The surface that this 91-residue minibinder covered on its target, a lipoyl-binding domain-containing protein from unclassified Acidobacteriota, was a broad, largely hydrophobic spread of β-strands and neighbouring loops.

Target sequence: MIHLRCGEERFEVHLREGAGGVEVAVRGQVFRFSVAEAGAGAFAVTNGRRGDTLHLVREGNAVHLFWRGAAYALTEERESSRAAHRHDPGTLEAPMPGRVVAVRVVPGQRVSKGEDMLVVEAMKMENALRAPRAGIVRAIHVAAGDMVAPGRPLVEIEAGAGPQ

Starting binder: GASDEEIVAALVYIIVGYNKKYNVLTLTSKELQELFDALSPIYAKALKKDPEGWGRGVVKFSPEESEEMSKLWSEVIEKIKKEKKEKEKKQ

A model of the two together, with the target as the first chain:
């Protein structure tokens, strides 16, 4: 079993063994694919008569791929990370590499779900990273100018924290 | 039916996690930045149409953008692989 995250979506991926091959289960659905290396970091992927090329690279615990007209950024979550703040829906992470342009919050600030917290330059665009839930900013681990990548917490939001 | 993200999660396990059968290219952070810098003009067009794709970790491309993406991705990866091998020879 492996734990993957794409944005705020989390997936448990289970190995299933079937006649004639390996089956993989995700959220109660079963998948079987044949995969062959195709050079240049690419893979030929088929589930029968339809085959497509999938491009994939790893960096740390992150996987970046392009398949069937879409690009995906996924992160493998380890058991230690699942027990840590990274599994908390209030932990903000960058889905792709970039540079912090602005930090729009401070520790102790109350935020609403969807409120802009950071601006990250990636893909020649400024991209807002937004609060995944309402709460109070507990910690900020980055400053303007910092390079960021998937798998590192940037901001932590604590819901239900009482006053001190 | 299965969502595209569910299918992709399954493919990631098969390619990356299961038996470590495949040679999966692992990039340094600098090399990954090189890849994304090269892809950025295509990403910029797509993200203009769907700015939330960045935070969601899923960016969809038009058919024309997809053809350009596949070609450029392969070209840049071959460049990075060649550079990695040249560095290994100099050690």

No experimental measurements were used, so all structures and binding effects here are computational predictions.

The binder's first helix lay across the target's strands, its second and third helices reached the loops around target M96 and M123, and its fourth met target H55 and F66. Each variant was compared with the parent sequence, meaning the best design up to that point.

## Positions 29 and 60

In the binder, S29 hydrogen-bonded to target E59, while K60 only grazed target G69 and A70. With S29→P/K60→R, predicted affinity held about steady, and the parent sequence was kept. Proline gave up the hydrogen bond but still rested against E59, and arginine remained peripheral, suggesting that neither original side chain contributed much.

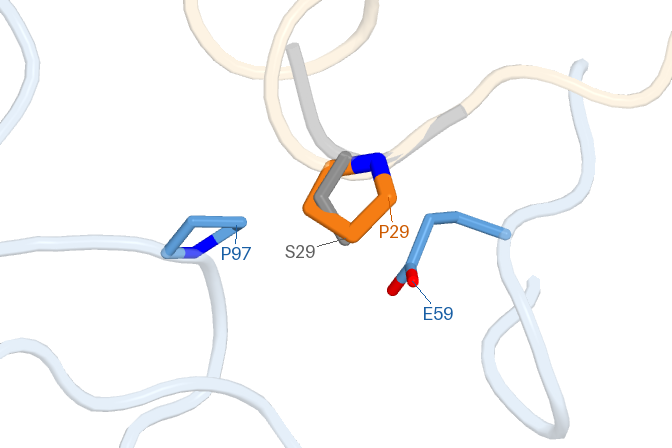
S29→P beside target E59 and P97, with the old side chain in gray, the new one in orange and target residues in blue. These views use one predicted model apiece and draw its polar contacts as dashes; only those that persist from model to model count as bonds in the text.

## Position 52

Binder E52, in the third helix, had no consistent contact with the target. E52→D was predicted to stabilize the complex and was carried forward. The shorter aspartate formed a salt bridge with target R130. That may have helped, but contacts also shifted elsewhere, with binder F36 meeting target M96, so the bridge need not explain the gain.

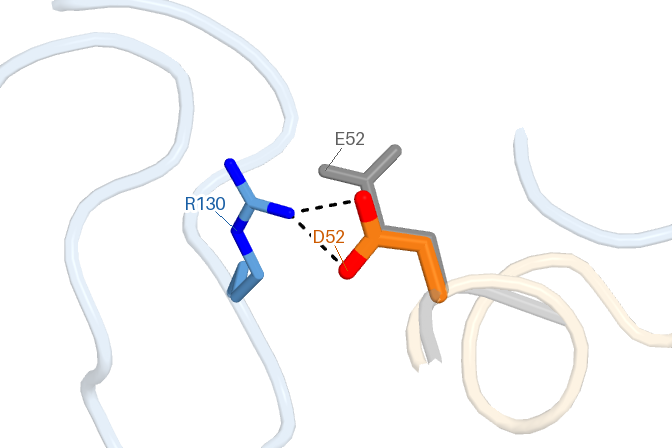
E52→D with target R130.

## Position 6

Binder E6 lay against target F11, V26 and R27, forming a salt bridge with the arginine. Under E6→F, the modelled interaction was essentially unaffected, and glutamate stayed. The ring extended to target Q29 and F31, while the salt bridge and a backbone hydrogen bond from binder A2 to Q29 were lost. Added packing plausibly offset the missing polar interactions.

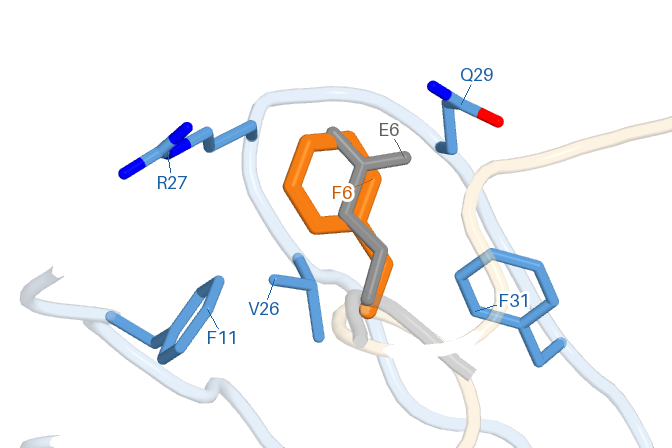
E6→F among target F11, V26, R27, Q29 and F31.

## Positions 54 and 55

Binder W54 sat among target P95, M96, V120, A122, N127 and L129, and its neighbour G55 only brushed target G7 and L129. Following W54→F/G55→S, the binder was expected to bind more tightly, and this became the parent sequence.

Phenylalanine kept most of the tryptophan's contacts, exchanging target V120 for M123. Serine leaned on L129 and hydrogen-bonded to the backbone of target R130, adding a side-chain anchor that glycine could not offer. Either a better ring fit or that anchor could have helped, since the substitutions came together.

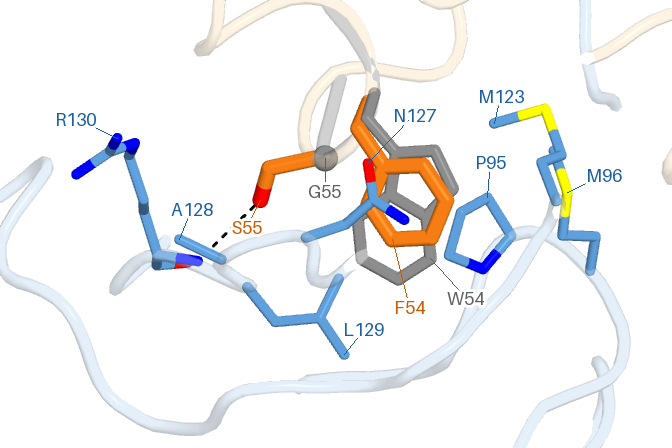
W54→F/G55→S with target P95, M96, M123, N127, A128, L129 and R130.

## Position 60

Binder K60, at the fringe of target G69 and A70, was now changed alone. Relative to the parent sequence, K60→R made the predicted interaction neither stronger nor weaker and was not retained. Arginine settled against A70, but exchanging one long, positive side chain for another at this edge apparently mattered little.

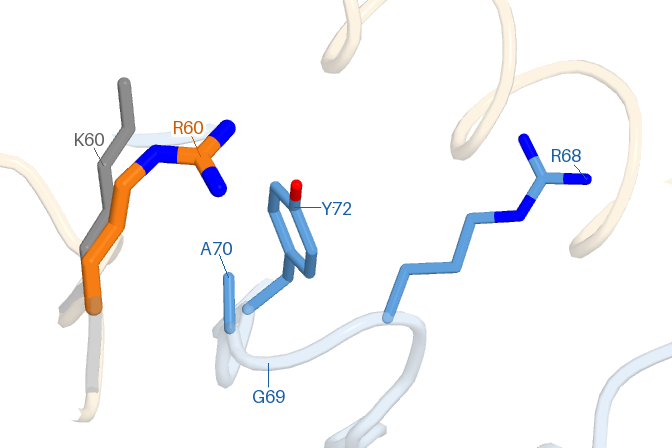
K60→R near target R68, G69, A70 and Y72.

## Positions 13 and 54

Binder Y13 covered target I2, V13, L15 and V24, while binder F54 occupied the pocket between target P95 and L129. With Y13→Q/F54→M, computed affinity fell, and both substitutions were dropped.

Glutamine kept the tyrosine's partners, although it offered them less hydrophobic surface. Methionine lost target A122, N127 and L129, and binder S55 no longer rested on L129. A less well filled pocket is a likely cause, but the glutamine may have contributed too.

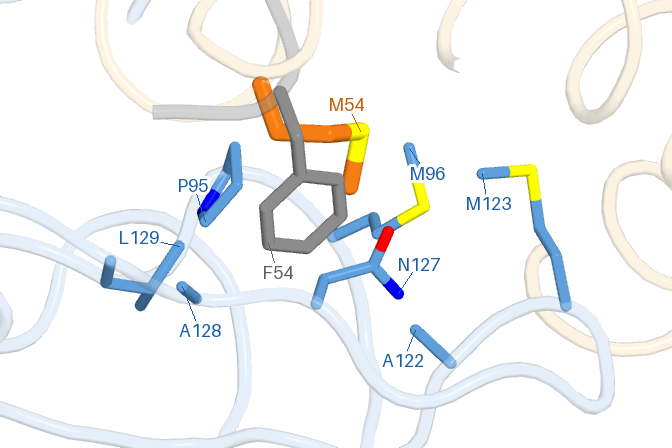
F54→M with target P95, M96, A122, M123, N127 and L129.

## Positions 27 and 73

Binder L27 touched target V57 and made a main-chain hydrogen bond with target R58. Binder W73, in the fourth helix, spanned target H55, V57, H64, L65 and F66. L27→E/W73→S was predicted to destabilize the complex severely, and the parent sequence stood.

Glutamate preserved the leucine's contacts, but serine managed only a glancing touch on H55. Farther away, binder E6 lost its salt bridge to target R27. Removing the broad indole probably did most of the damage, though placing a charge beside V57 was not tested separately.

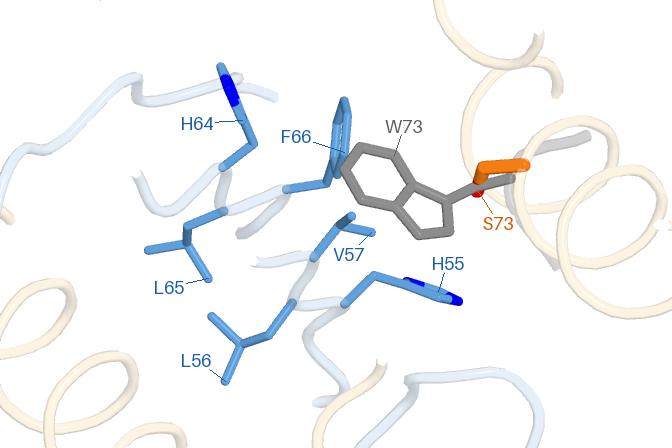
W73→S against target H55, L56, V57, H64, L65 and F66.

## Position 25

Binder L25 engaged target R58 through a hydrogen bond between their backbones. Under L25→Y, the modelled interaction was neither favoured nor disfavoured, so leucine remained. Tyrosine kept that bond and found no firm contact of its own, as one might expect where the main chain does the work.

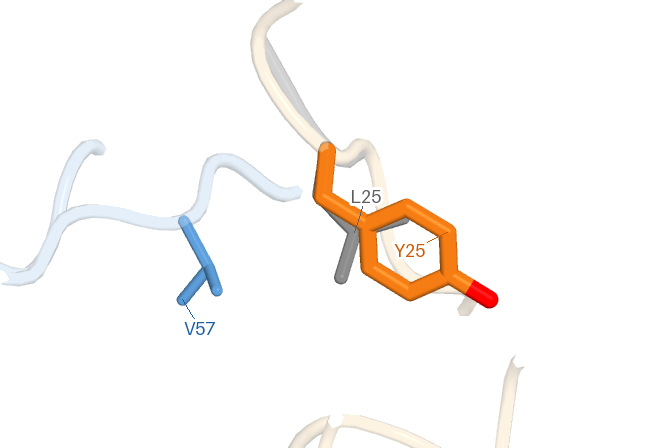
L25→Y beside target V57.

## Positions 4 and 23

Binder D4 just reached target Y72, and binder N23 made a backbone hydrogen bond to target E37. Following D4→S/N23→A, the binder was expected to bind about as tightly as the parent sequence, which was kept. Serine was equally marginal and alanine preserved the bond, so the original side chains seemed dispensable.

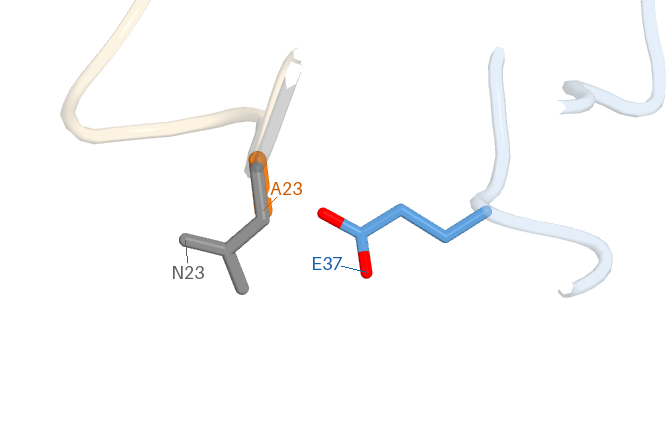
N23→A with target E37.

## Positions 8 and 54

Binder V8 nestled among target L65, W67, Y72 and L74, and binder F54 reached from target P95 and M96 across to N127 and L129. V8→I/F54→K made the predicted interaction weaker and was not adopted.

Isoleucine retained the valine's partners, whereas lysine held only P95 and M96. Binder D52 also lost its salt bridge to target R130, and binder S55 its packing against L129. A flexible, charged chain probably suited this largely nonpolar pocket poorly, although an effect of the isoleucine cannot be excluded.

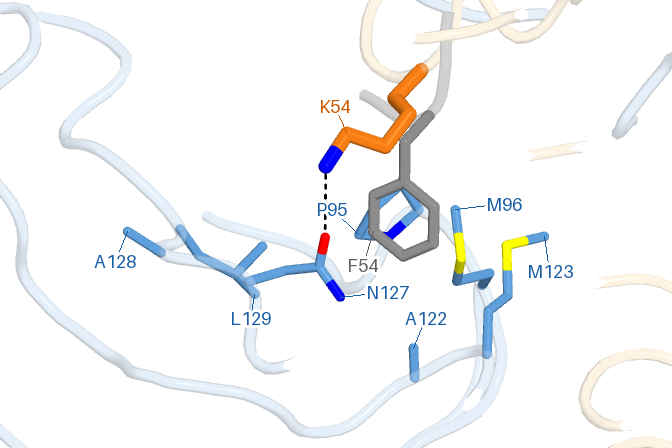
F54→K with target P95, M96, A122, M123, N127 and L129.

## Position 54

Binder F54, which touched target P95, M96, A122, M123, N127 and L129, was next replaced by itself. With F54→I, computed affinity dropped, and phenylalanine stayed.

Like methionine, isoleucine reached only P95, M96 and M123, and binder S55 again lost its packing against L129. This isolated substitution showed that hydrophobicity was not enough in the model. An aromatic ring seemed necessary to span the pocket to N127 and L129, as both tryptophan and phenylalanine had done.

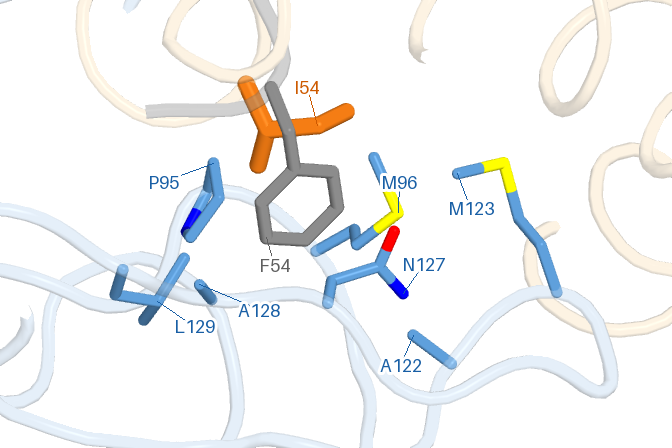
F54→I with target P95, M96, A122, M123, N127 and L129.

## Positions 18 and 52

Binder Y18 rested on target L15 and V22, and binder D52 paired with target R130. Y18→R/D52→G left the predicted stability of the complex about unchanged and was not carried forward.

Arginine kept the tyrosine's partners, presumably through its aliphatic stem, while glycine forfeited the salt bridge. Unless something compensated, that bridge was not essential, and the earlier gain at position 52 may have owed something to removing glutamate.

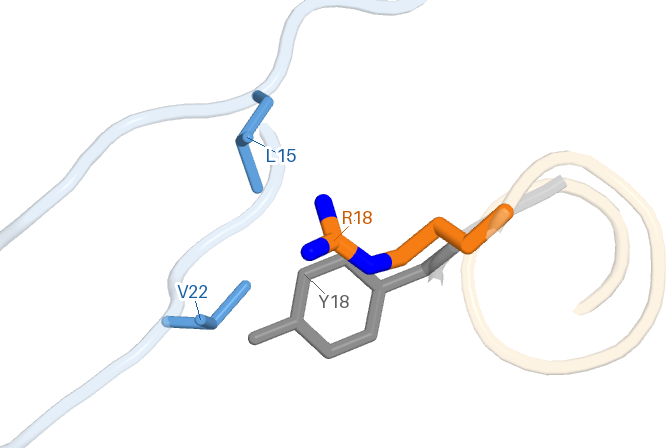
Y18→R over target L15 and V22.

## Positions 55 and 61

Binder S55 contacted target L129 and the backbone of R130. Binder F61 lay against target F66, A70 and A71, with a main-chain bond to G69. Under S55→T/F61→Y, the modelled interaction was largely unaffected, and the parent sequence remained.

Threonine reproduced the serine's interactions. Tyrosine kept F66 and the main-chain bond but shifted from the alanines toward G69. Binder F54 also lost target A122 and M123, hinting that its reach to N127 and L129 mattered more.

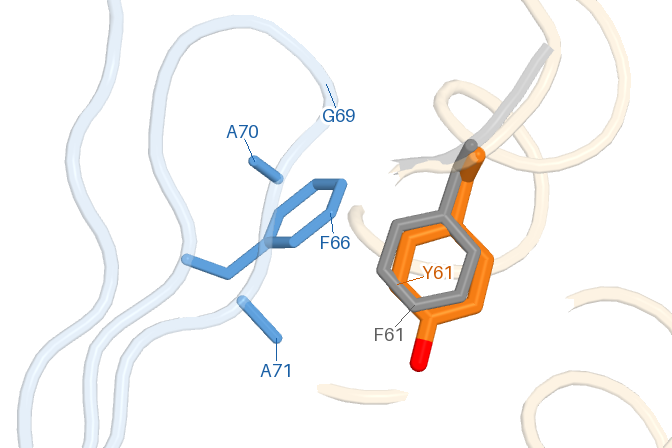
F61→Y with target F66, G69, A70 and A71.

## Positions 47 and 55

Binder L47 only skimmed target M123, M125 and N127 in the parent sequence, while binder S55 held target L129 and R130. Following L47→F/S55→N, the binder was expected to bind about as tightly as before, and neither substitution was kept.

Phenylalanine pressed against both methionines, and asparagine added a hydrogen bond to the backbone of target A128. The contacts do not explain why these additions brought no gain.

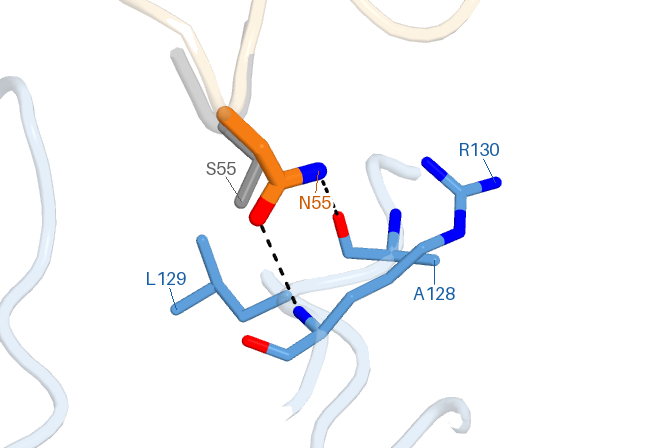
S55→N with target A128, L129 and R130.

## Positions 27 and 36

Binder L27 lay beside target V57 and R58, and binder F36 against target H64, M96 and M123. L27→F/F36→Y made the predicted interaction neither stronger nor weaker, leaving the parent sequence in place.

Both new residues preserved the old contacts, and the tyrosine hydroxyl bonded to H64. That bond may merely have repaid the cost of stripping water from the hydroxyl, or balanced one lost between binder E78 and target A40.

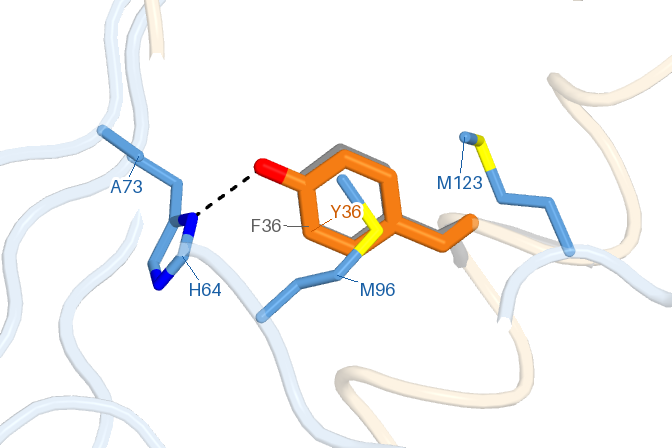
F36→Y with target H64, A73, M96 and M123.

## What the predictions favoured

The best design carried E52→D/W54→F/G55→S. It had a confidently modelled interface and was predicted to bind better than the starting binder.

Best design: GASDEEIVAALVYIIVGYNKKYNVLTLTSKELQELFDALSPIYAKALKKDPDGFSRGVVKFSPEESEEMSKLWSEVIEKIKKEKKEKEKKQ

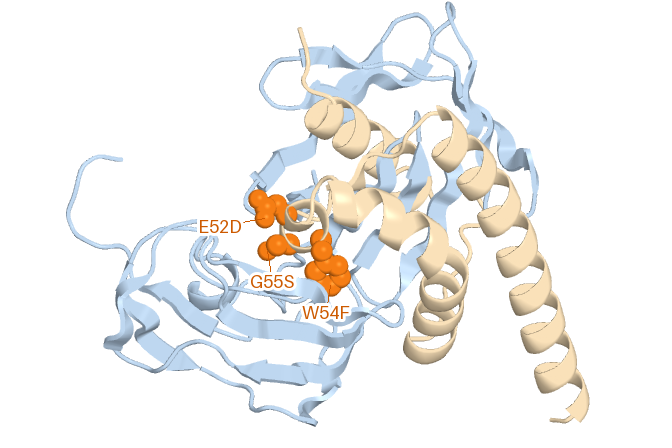
The whole final complex, with the target in pale blue, the binder in pale orange and side chains that differ from the start as orange spheres.

The modelled interface rested on a nonpolar first helix, including binder I7, V8, L11, V12, I14 and I15, though most of these were never varied. Main-chain bonds from binder positions 23, 25, 27, 57, 59 and 61 secured the connecting segments. Extra bulk or polar contacts at positions 6, 25, 36, 47 and 60 brought no predicted gain.

The predictions favoured an aromatic ring at binder position 54 that reached target N127 and L129, with a small polar residue at 55 (serine, threonine or asparagine) bonding to the backbone of target R130. Aspartate was preferred to glutamate at 52, although its salt bridge appeared optional. They also supported keeping a large aromatic at 73 over target H55, V57 and F66. What they argued against was an aliphatic or charged residue at 54 and, most strongly, a small residue at 73 combined with an acidic one at 27.